# Nanobody design review: a virulence factor domain-containing protein from Kouleothrix

Target sequence (possibly one domain of the protein): MASYQIMYWADIPVQVRAKGAGGRAKALLPERFQEAVDLAAMSVGWIGSDEYTNAYHWGSEQERDGTAQEVVDAVVAEIEAQHPRVDWRATVNTIRAATETGG

Starting nanobody, numbered sequentially along its chain: QVKLEESGGGLVQAGGSLRLSCAASGRTFGIVLLGWFRQTPGKERELVAAISVSDDTPHYADSVKGRFTISRDNAKSTVYLQMNSLKPEDTAVYYCAALDLTLDALYWGPGTQVTVSS

Predicted starting complex, target first:
Amino acid sequence: MASYQIMYWADIPVQVRAKGAGGRAKALLPERFQEAVDLAAMSVGWIGSDEYTNAYHWGSEQERDGTAQEVVDAVVAEIEAQHPRVDWRATVNTIRAATETGG
Amino acid sequence: QVKLEESGGGLVQAGGSLRLSCAASGRTFGIVLLGWFRQTPGKERELVAAISVSDDTPHYADSVKGRFTISRDNAKSTVYLQMNSLKPEDTAVYYCAALDLTLDALYWGPGTQVTVSS
Repeated sequence: MASYQIMYWADIPVQVRAKGAGGRAKALLPERFQEAVDLAAMSVGWIGSDEYTNAYHWGSEQERDGTAQEVVDAVVAEIEAQHPRVDWRATVNTIRAATETGG
Repeated sequence: QVKLEESGGGLVQAGGSLRLSCAASGRTFGIVLLGWFRQTPGKERELVAAISVSDDTPHYADSVKGRFTISRDNAKSTVYLQMNSLKPEDTAVYYCAALDLTLDALYWGPGTQVTVSS
């Protein structure tokens, strides 16, 4: 049994960490996830700004059977399978809608 | 720092084609995305197309998909935008852009005017 969290930039996953049986583990998602973050950030004008950095956040803690490393590997594989492509345009639309409402 | 220079802009009739070029020189080793933005007066710059430096994967705005093609000659550090089936709505200043993740900065060329007459 291990607890894990997914780090997001806005709604795009970028990292998984876990703790429990076997200690601690973490892994970055494949490059296409960070590339999607960068495309979204370029599109909304956040490169080099506080908004870029502030968009990173850890999601809720969740539990899964296995060691920390086994859980990280399984969660990364599931996220990869769910995102053969990363829909960064949807992320941009969400950011723009929230910015207009908040402004 | 990276230096970007655009060329190929001009006046073209609707339905016509233009090819934009952007030469990248200077510090290029931190660049992860190269691409094109456009801007009309009174509006924010909008991403038109980008290409991944690592694997040449292209990305397009929905408004240009199927009409524009981004490509790269990485031996010469040049990125191209082939613009076909041009519409008056494509009229804008087109900027070449490079994302340098090492410097956490987006760099711009001086821009080139594209004007599509009806």

All structures and outcomes here are computed predictions, and none has been measured in a laboratory.

## CDR2 and CDR3 contacts

The first mutant is His59→Met + Leu101→Tyr. In the binder's CDR2, His59 hydrogen-bonds to target Glu35 and rests against target Leu39, while Leu101 in CDR3 grazes target Asp38. As a result of these replacements, much predicted affinity is lost, and the starting sequence remains the working design. No reliable complex emerges. Methionine cannot reproduce histidine's hydrogen bond, a plausible cause, although the tyrosine may contribute.

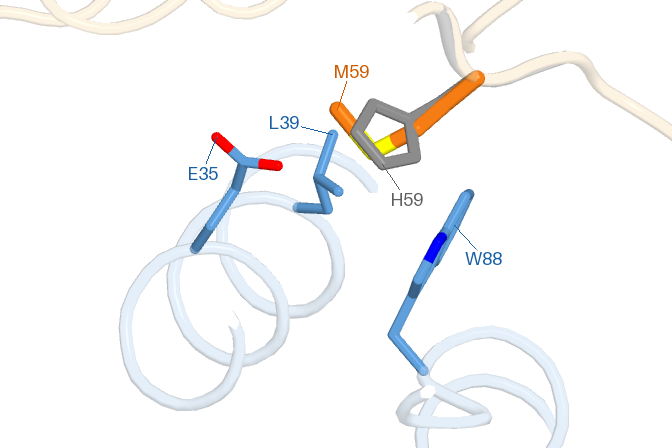
His59→Met laid onto the earlier pose, with the old side chain gray, the new one orange, and target Glu35, Leu39 and Trp88 blue. Here and below, any dashes link polar atoms that lie close in one sampled model; a bond that most other predictions lack is treated as absent in the text.

Ser52→Leu + Leu101→Gln changes a CDR2 serine that also hydrogen-bonds to target Glu35, along with the leucine beside target Asp38. Against the target, this makes for a far worse predicted binder. Its placement is uncertain, but trading a small hydroxyl for a hydrocarbon probably deprives the glutamate of a partner.

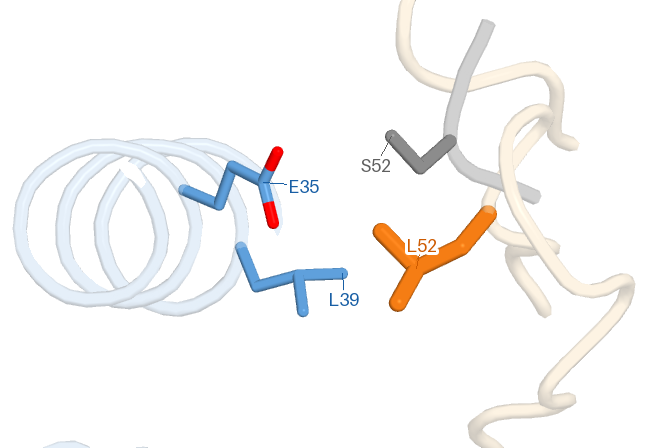
Ser52→Leu beside target Glu35 and Leu39.

Thr102→Pro alters a CDR3 residue with no consistent target contact. Applied to this binder, it is predicted to be detrimental to binding. The mutant has no dependable pose, and direct contacts do not explain the loss.

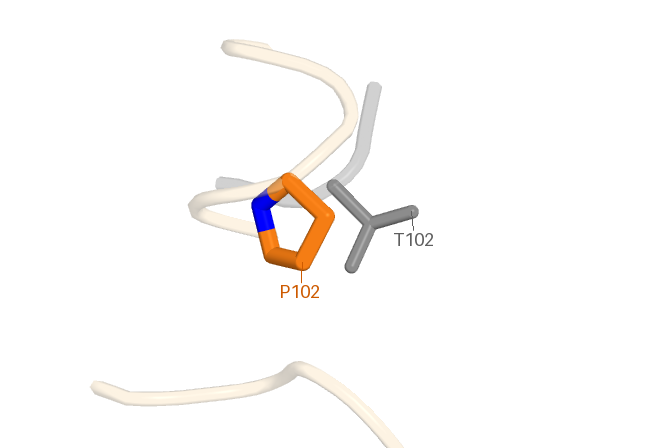
Thr102→Pro, with no target residue near enough to draw.

Asp104→Pro replaces a CDR3 residue that lightly touches Ile47 and Gly48 in a target loop. Predicted binding goes up, and this mutant becomes the working design. Proline makes the same faint contacts, so they offer no explanation. Removing a charge near the hydrophobic isoleucine, or restraining CDR3, might help.

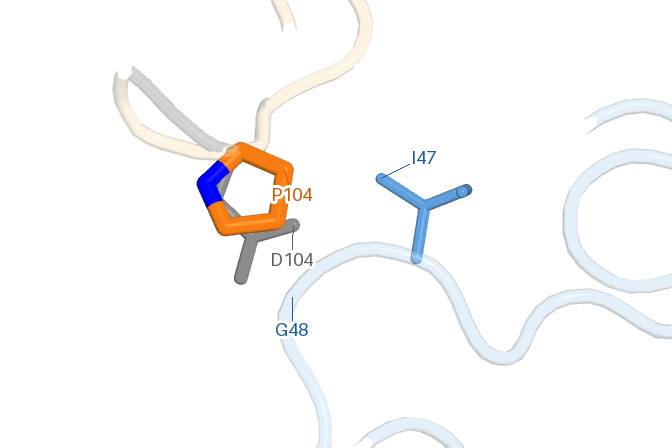
Asp104→Pro beside target Ile47 and Gly48.

Ser52→Lys + Ala105→Phe changes the serine bonded to target Glu35 and a CDR3 alanine that brushes target Ile47. Following these replacements, the nanobody is expected to bind far less tightly, and it cannot be placed with confidence. Lysine complements the glutamate's charge but may be too long for the serine's site. The bulky phenylalanine could also be responsible.

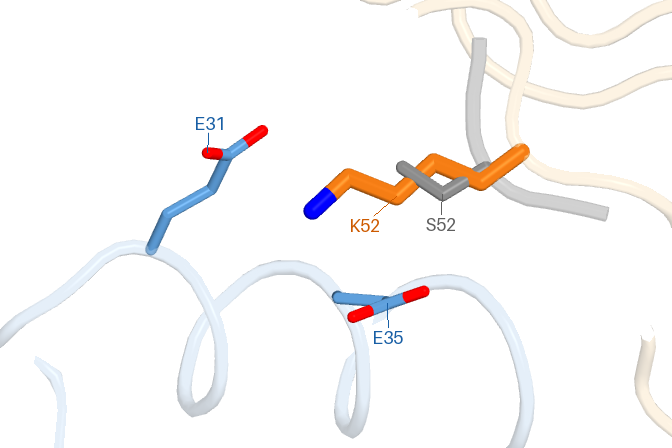
Ser52→Lys with target Glu31 and Glu35.

## The surface facing target Asp38, Leu39 and Met42

In Ala50→Val + Leu101→Pro, the original CDR2 alanine just reaches target Leu39, and Leu101 now lies against target Asp38. With this pair, modelled affinity is lost. Val50 sits more firmly against Leu39, but Pro101 only skims Asp38, and the salt bridge from binder Asp62 to target Arg89 disappears. These losses seem to outweigh the added packing.

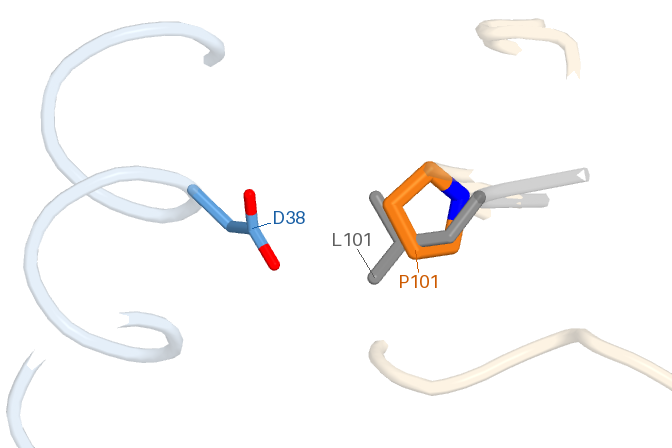
Leu101→Pro beside target Asp38.

Val32→His + Leu101→Tyr changes two neighbors of target Asp38: Val32 in CDR1 touches it lightly, and Leu101 more fully. The pair makes for a much worse binder in the prediction. His32 has no persistent contact and Tyr101 only grazes the aspartate, suggesting that neither ring finds a useful fit.

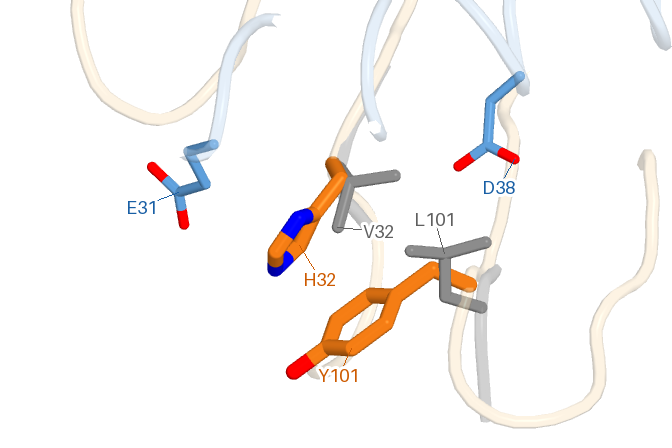
Val32→His + Leu101→Tyr with target Glu31 and Asp38.

Leu99→Asn + Leu101→Lys replaces two CDR3 leucines that meet target Asp38, with Leu99 also nestling against target Met42 and Ile47. The pair is predicted to be highly detrimental to binding and yields no trustworthy complex. Polar asparagine is probably a poor match for methionine and isoleucine, whatever attraction the lysine offers the aspartate.

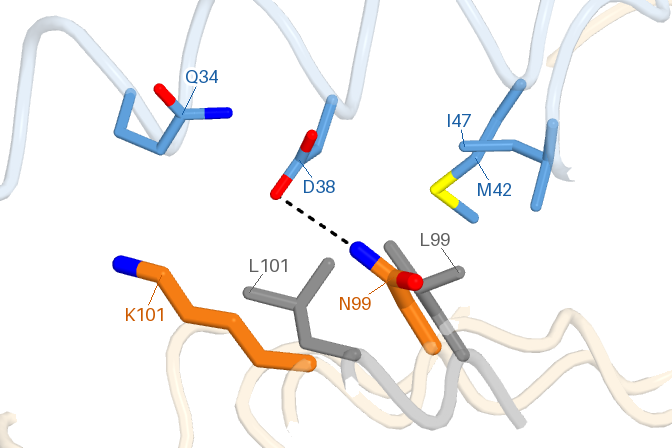
Leu99→Asn + Leu101→Lys with target Gln34, Asp38, Met42 and Ile47.

Val32→Phe + Leu33→Ser lies in CDR1, where Val32 skims target Asp38 and Leu33 presses against target Glu35, Leu39 and Met42. Computed binding goes down sharply, with no clear pose. Serine likely leaves a gap against the target helix that a larger neighbor cannot fill.

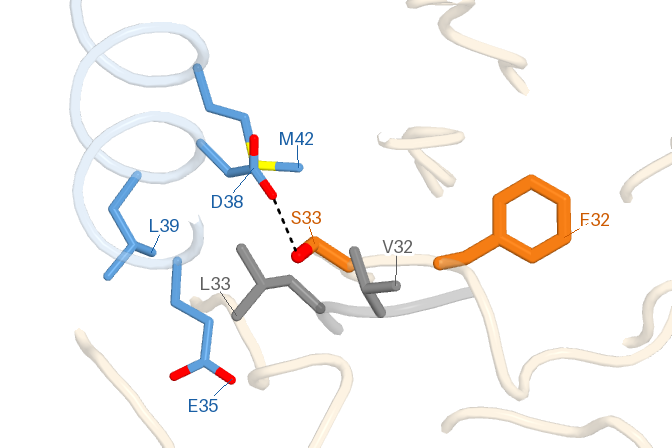
Val32→Phe + Leu33→Ser with target Glu35, Asp38, Leu39 and Met42.

Ala105→Leu + Leu106→Ile changes the alanine bordering target Ile47 and a CDR3 leucine seated against target Met42 and Ile47. After these replacements, the nanobody is expected to bind much less tightly. The complex is poorly defined. Both positions stay hydrophobic, so added bulk or altered branching is the likelier problem.

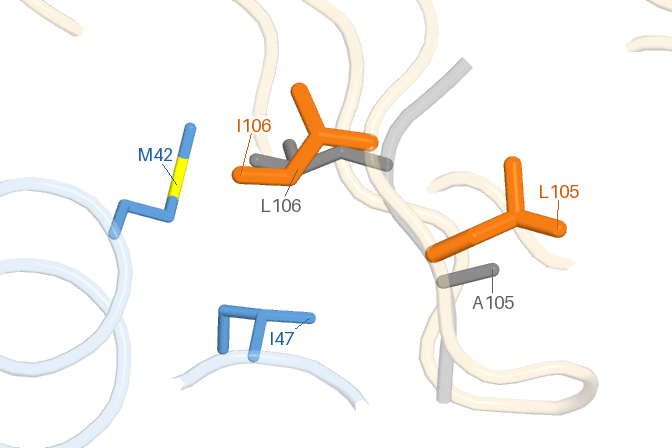
Ala105→Leu + Leu106→Ile beside target Met42 and Ile47.

Leu99→Ile + Leu101→Pro replaces the leucine spanning target Asp38, Met42 and Ile47, and the one lying against Asp38 alone. As a result, a great deal of predicted affinity is lost, and no convincing pose remains. Isoleucine branches closer to the backbone and proline restricts it, so either could distort CDR3.

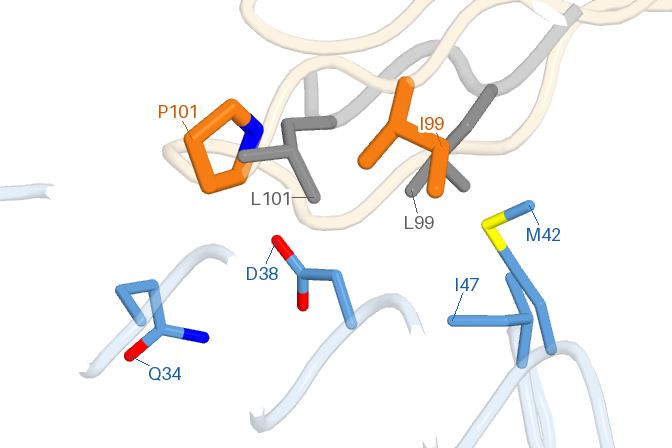
Leu99→Ile + Leu101→Pro with target Gln34, Asp38, Met42 and Ile47.

Leu33→Pro + Ala50→Asn changes the leucine covering target Glu35, Leu39 and Met42, and the alanine at the edge of Leu39. Against the target, this makes for a far worse modelled binder, whose position is uncertain. Proline may disturb the backbone while removing packing, and asparagine may be too polar beside the target's leucine.

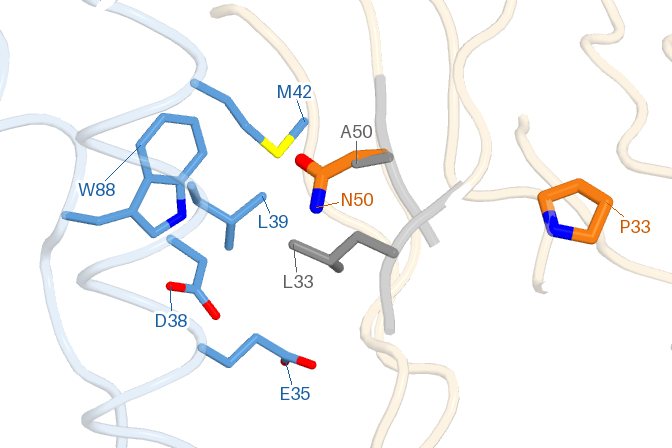
Leu33→Pro + Ala50→Asn laid onto the earlier pose, with target Glu35, Asp38, Leu39, Met42 and Trp88.

## Along CDR3

Thr102→Pro + Leu103→Arg changes two residues that have no lasting target contact. Applied to the working design, which so far carries only Asp104→Pro, the pair is predicted to be beneficial, and both replacements are kept. Neither new residue steadily engages the target, but binder Pro104 gains packing against target Tyr52, while binder Leu33 loses its packing against target Met42. This suggests a change in loop shape. Because Thr102→Pro alone is unfavorable in the starting sequence, the gain may depend on Arg103, Pro104 or both.

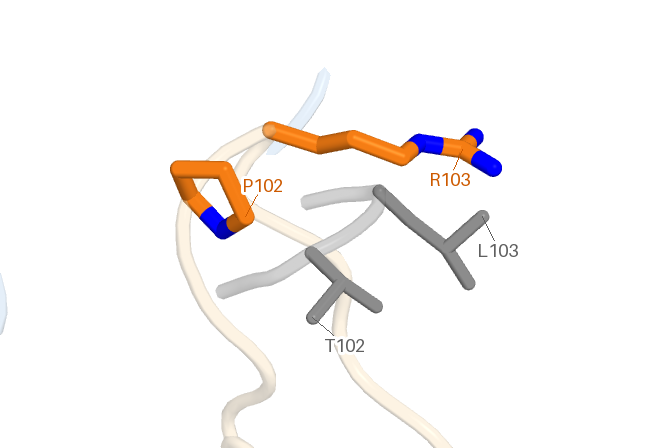
Thr102→Pro + Leu103→Arg, with no target residue near enough to draw.

Leu99→Ile + Leu106→Ile replaces two leucines that meet target Ile47, with Leu99 also covering target Asp38 and Met42. Predicted binding drops steeply, leaving no reliable complex. Size and hydrophobicity are preserved, so leucine's shape appears to matter at one or both positions.

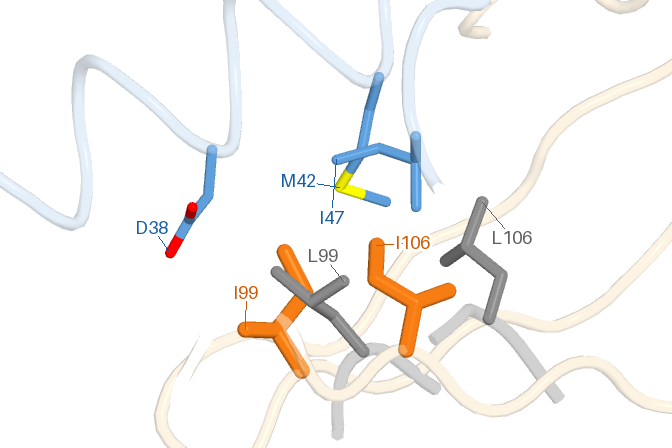
Leu99→Ile + Leu106→Ile with target Asp38, Met42 and Ile47.

Leu99→Arg changes only the leucine set against target Asp38, Met42 and Ile47. Following this replacement, the nanobody is predicted to bind far less tightly. Arg99 forms a salt bridge with Asp38 but gives up both hydrophobic partners. Binder His59 gains packing with target Trp88 yet loses its hydrogen bond to target Glu35, and binder Pro104 no longer sits against target Ile47 and Tyr52. The charge pair apparently cannot repay the disrupted fit.

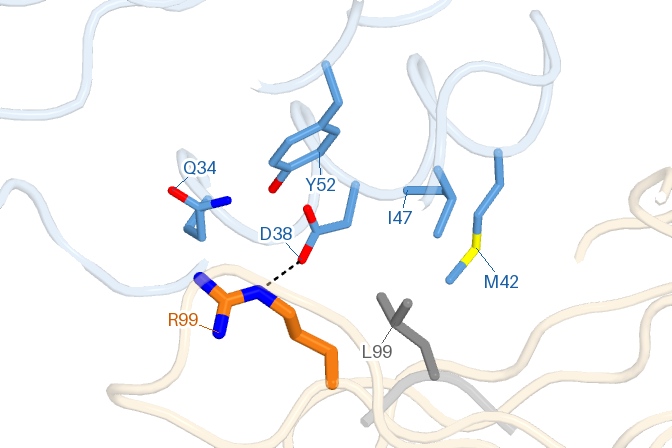
Leu99→Arg with target Gln34, Asp38, Met42, Ile47 and Tyr52.

Leu101→Arg + Pro104→Gln replaces a leucine that now only grazes target Asp38 and a proline resting against target Ile47 and Tyr52. As a result, predicted affinity is gained, and both replacements are kept. Arg101 forms salt bridges with target Glu31 and Asp38 and lies along target Gln34. Gln104 retains the Tyr52 contact and makes a backbone-to-backbone hydrogen bond with target Gly48. Arginine's reach and charge plausibly suit the acidic helix, while glutamine restores a backbone NH that proline lacks. Neither is tested alone, so the credit cannot be divided.

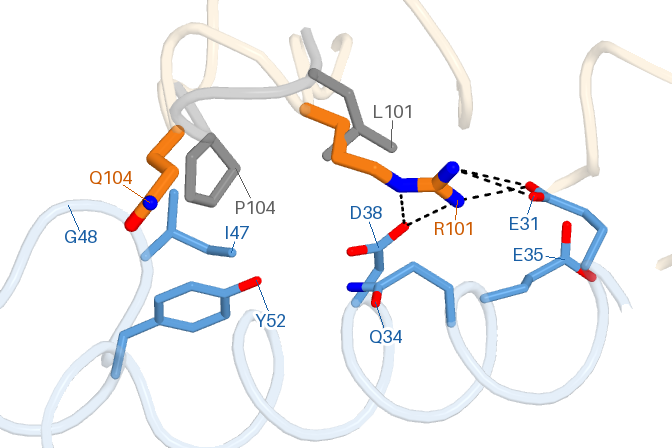
Leu101→Arg + Pro104→Gln with target Glu31, Gln34, Glu35, Asp38, Ile47, Gly48 and Tyr52.

## The interface as a whole

The best design carries Leu101→Arg + Thr102→Pro + Leu103→Arg + Asp104→Gln. Its interface is confidently modelled, and it is predicted to bind far better than the starting nanobody.

Its sequence: QVKLEESGGGLVQAGGSLRLSCAASGRTFGIVLLGWFRQTPGKERELVAAISVSDDTPHYADSVKGRFTISRDNAKSTVYLQMNSLKPEDTAVYYCAALDRPRQALYWGPGTQVTVSS

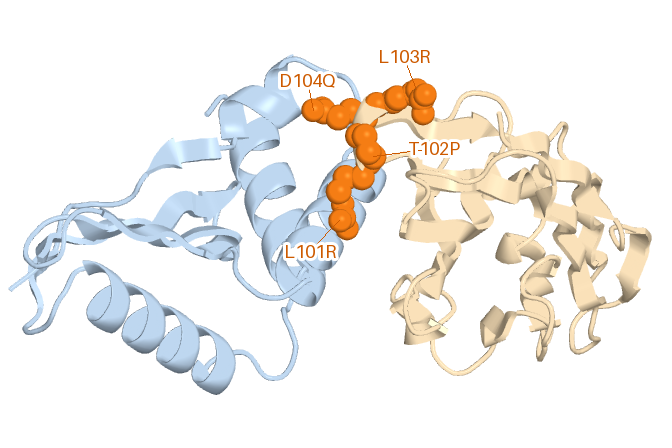
The final complex, with the target pale blue, the binder pale orange, and side chains that differ from the start as orange spheres.

The predictions favor a closely fitted hydrophobic center, with binder Leu33 against target Leu39 and its helix, and binder Leu99 and Leu106 against target Met42 and Ile47. The binder's framework, untested here, extends this surface: Phe37 and Leu47 meet target Met42, and Leu47 also meets target Trp88. Target Arg89 is held by binder Tyr60 through a backbone hydrogen bond and by binder Asp62 through a salt bridge, despite the like charge of binder Lys65 nearby.

Around that center, the predictions favor keeping binder Ser52 and His59 as hydrogen-bond partners for target Glu35. In CDR3, they favor a long, positive side chain at 101 reaching target Glu31 and Asp38, together with a residue at 104 that meets target Tyr52 and bonds to the backbone of target Gly48. Binder Pro102 and Arg103 are best kept as a pair.

They argue against replacing the Glu35 partners, enlarging binder positions 32, 50 and 105, or exchanging the central leucines even for isoleucine, though this evidence comes mostly from paired replacements. The most direct warning is at binder position 99, where trading hydrophobic packing for a salt bridge is predicted to be very costly.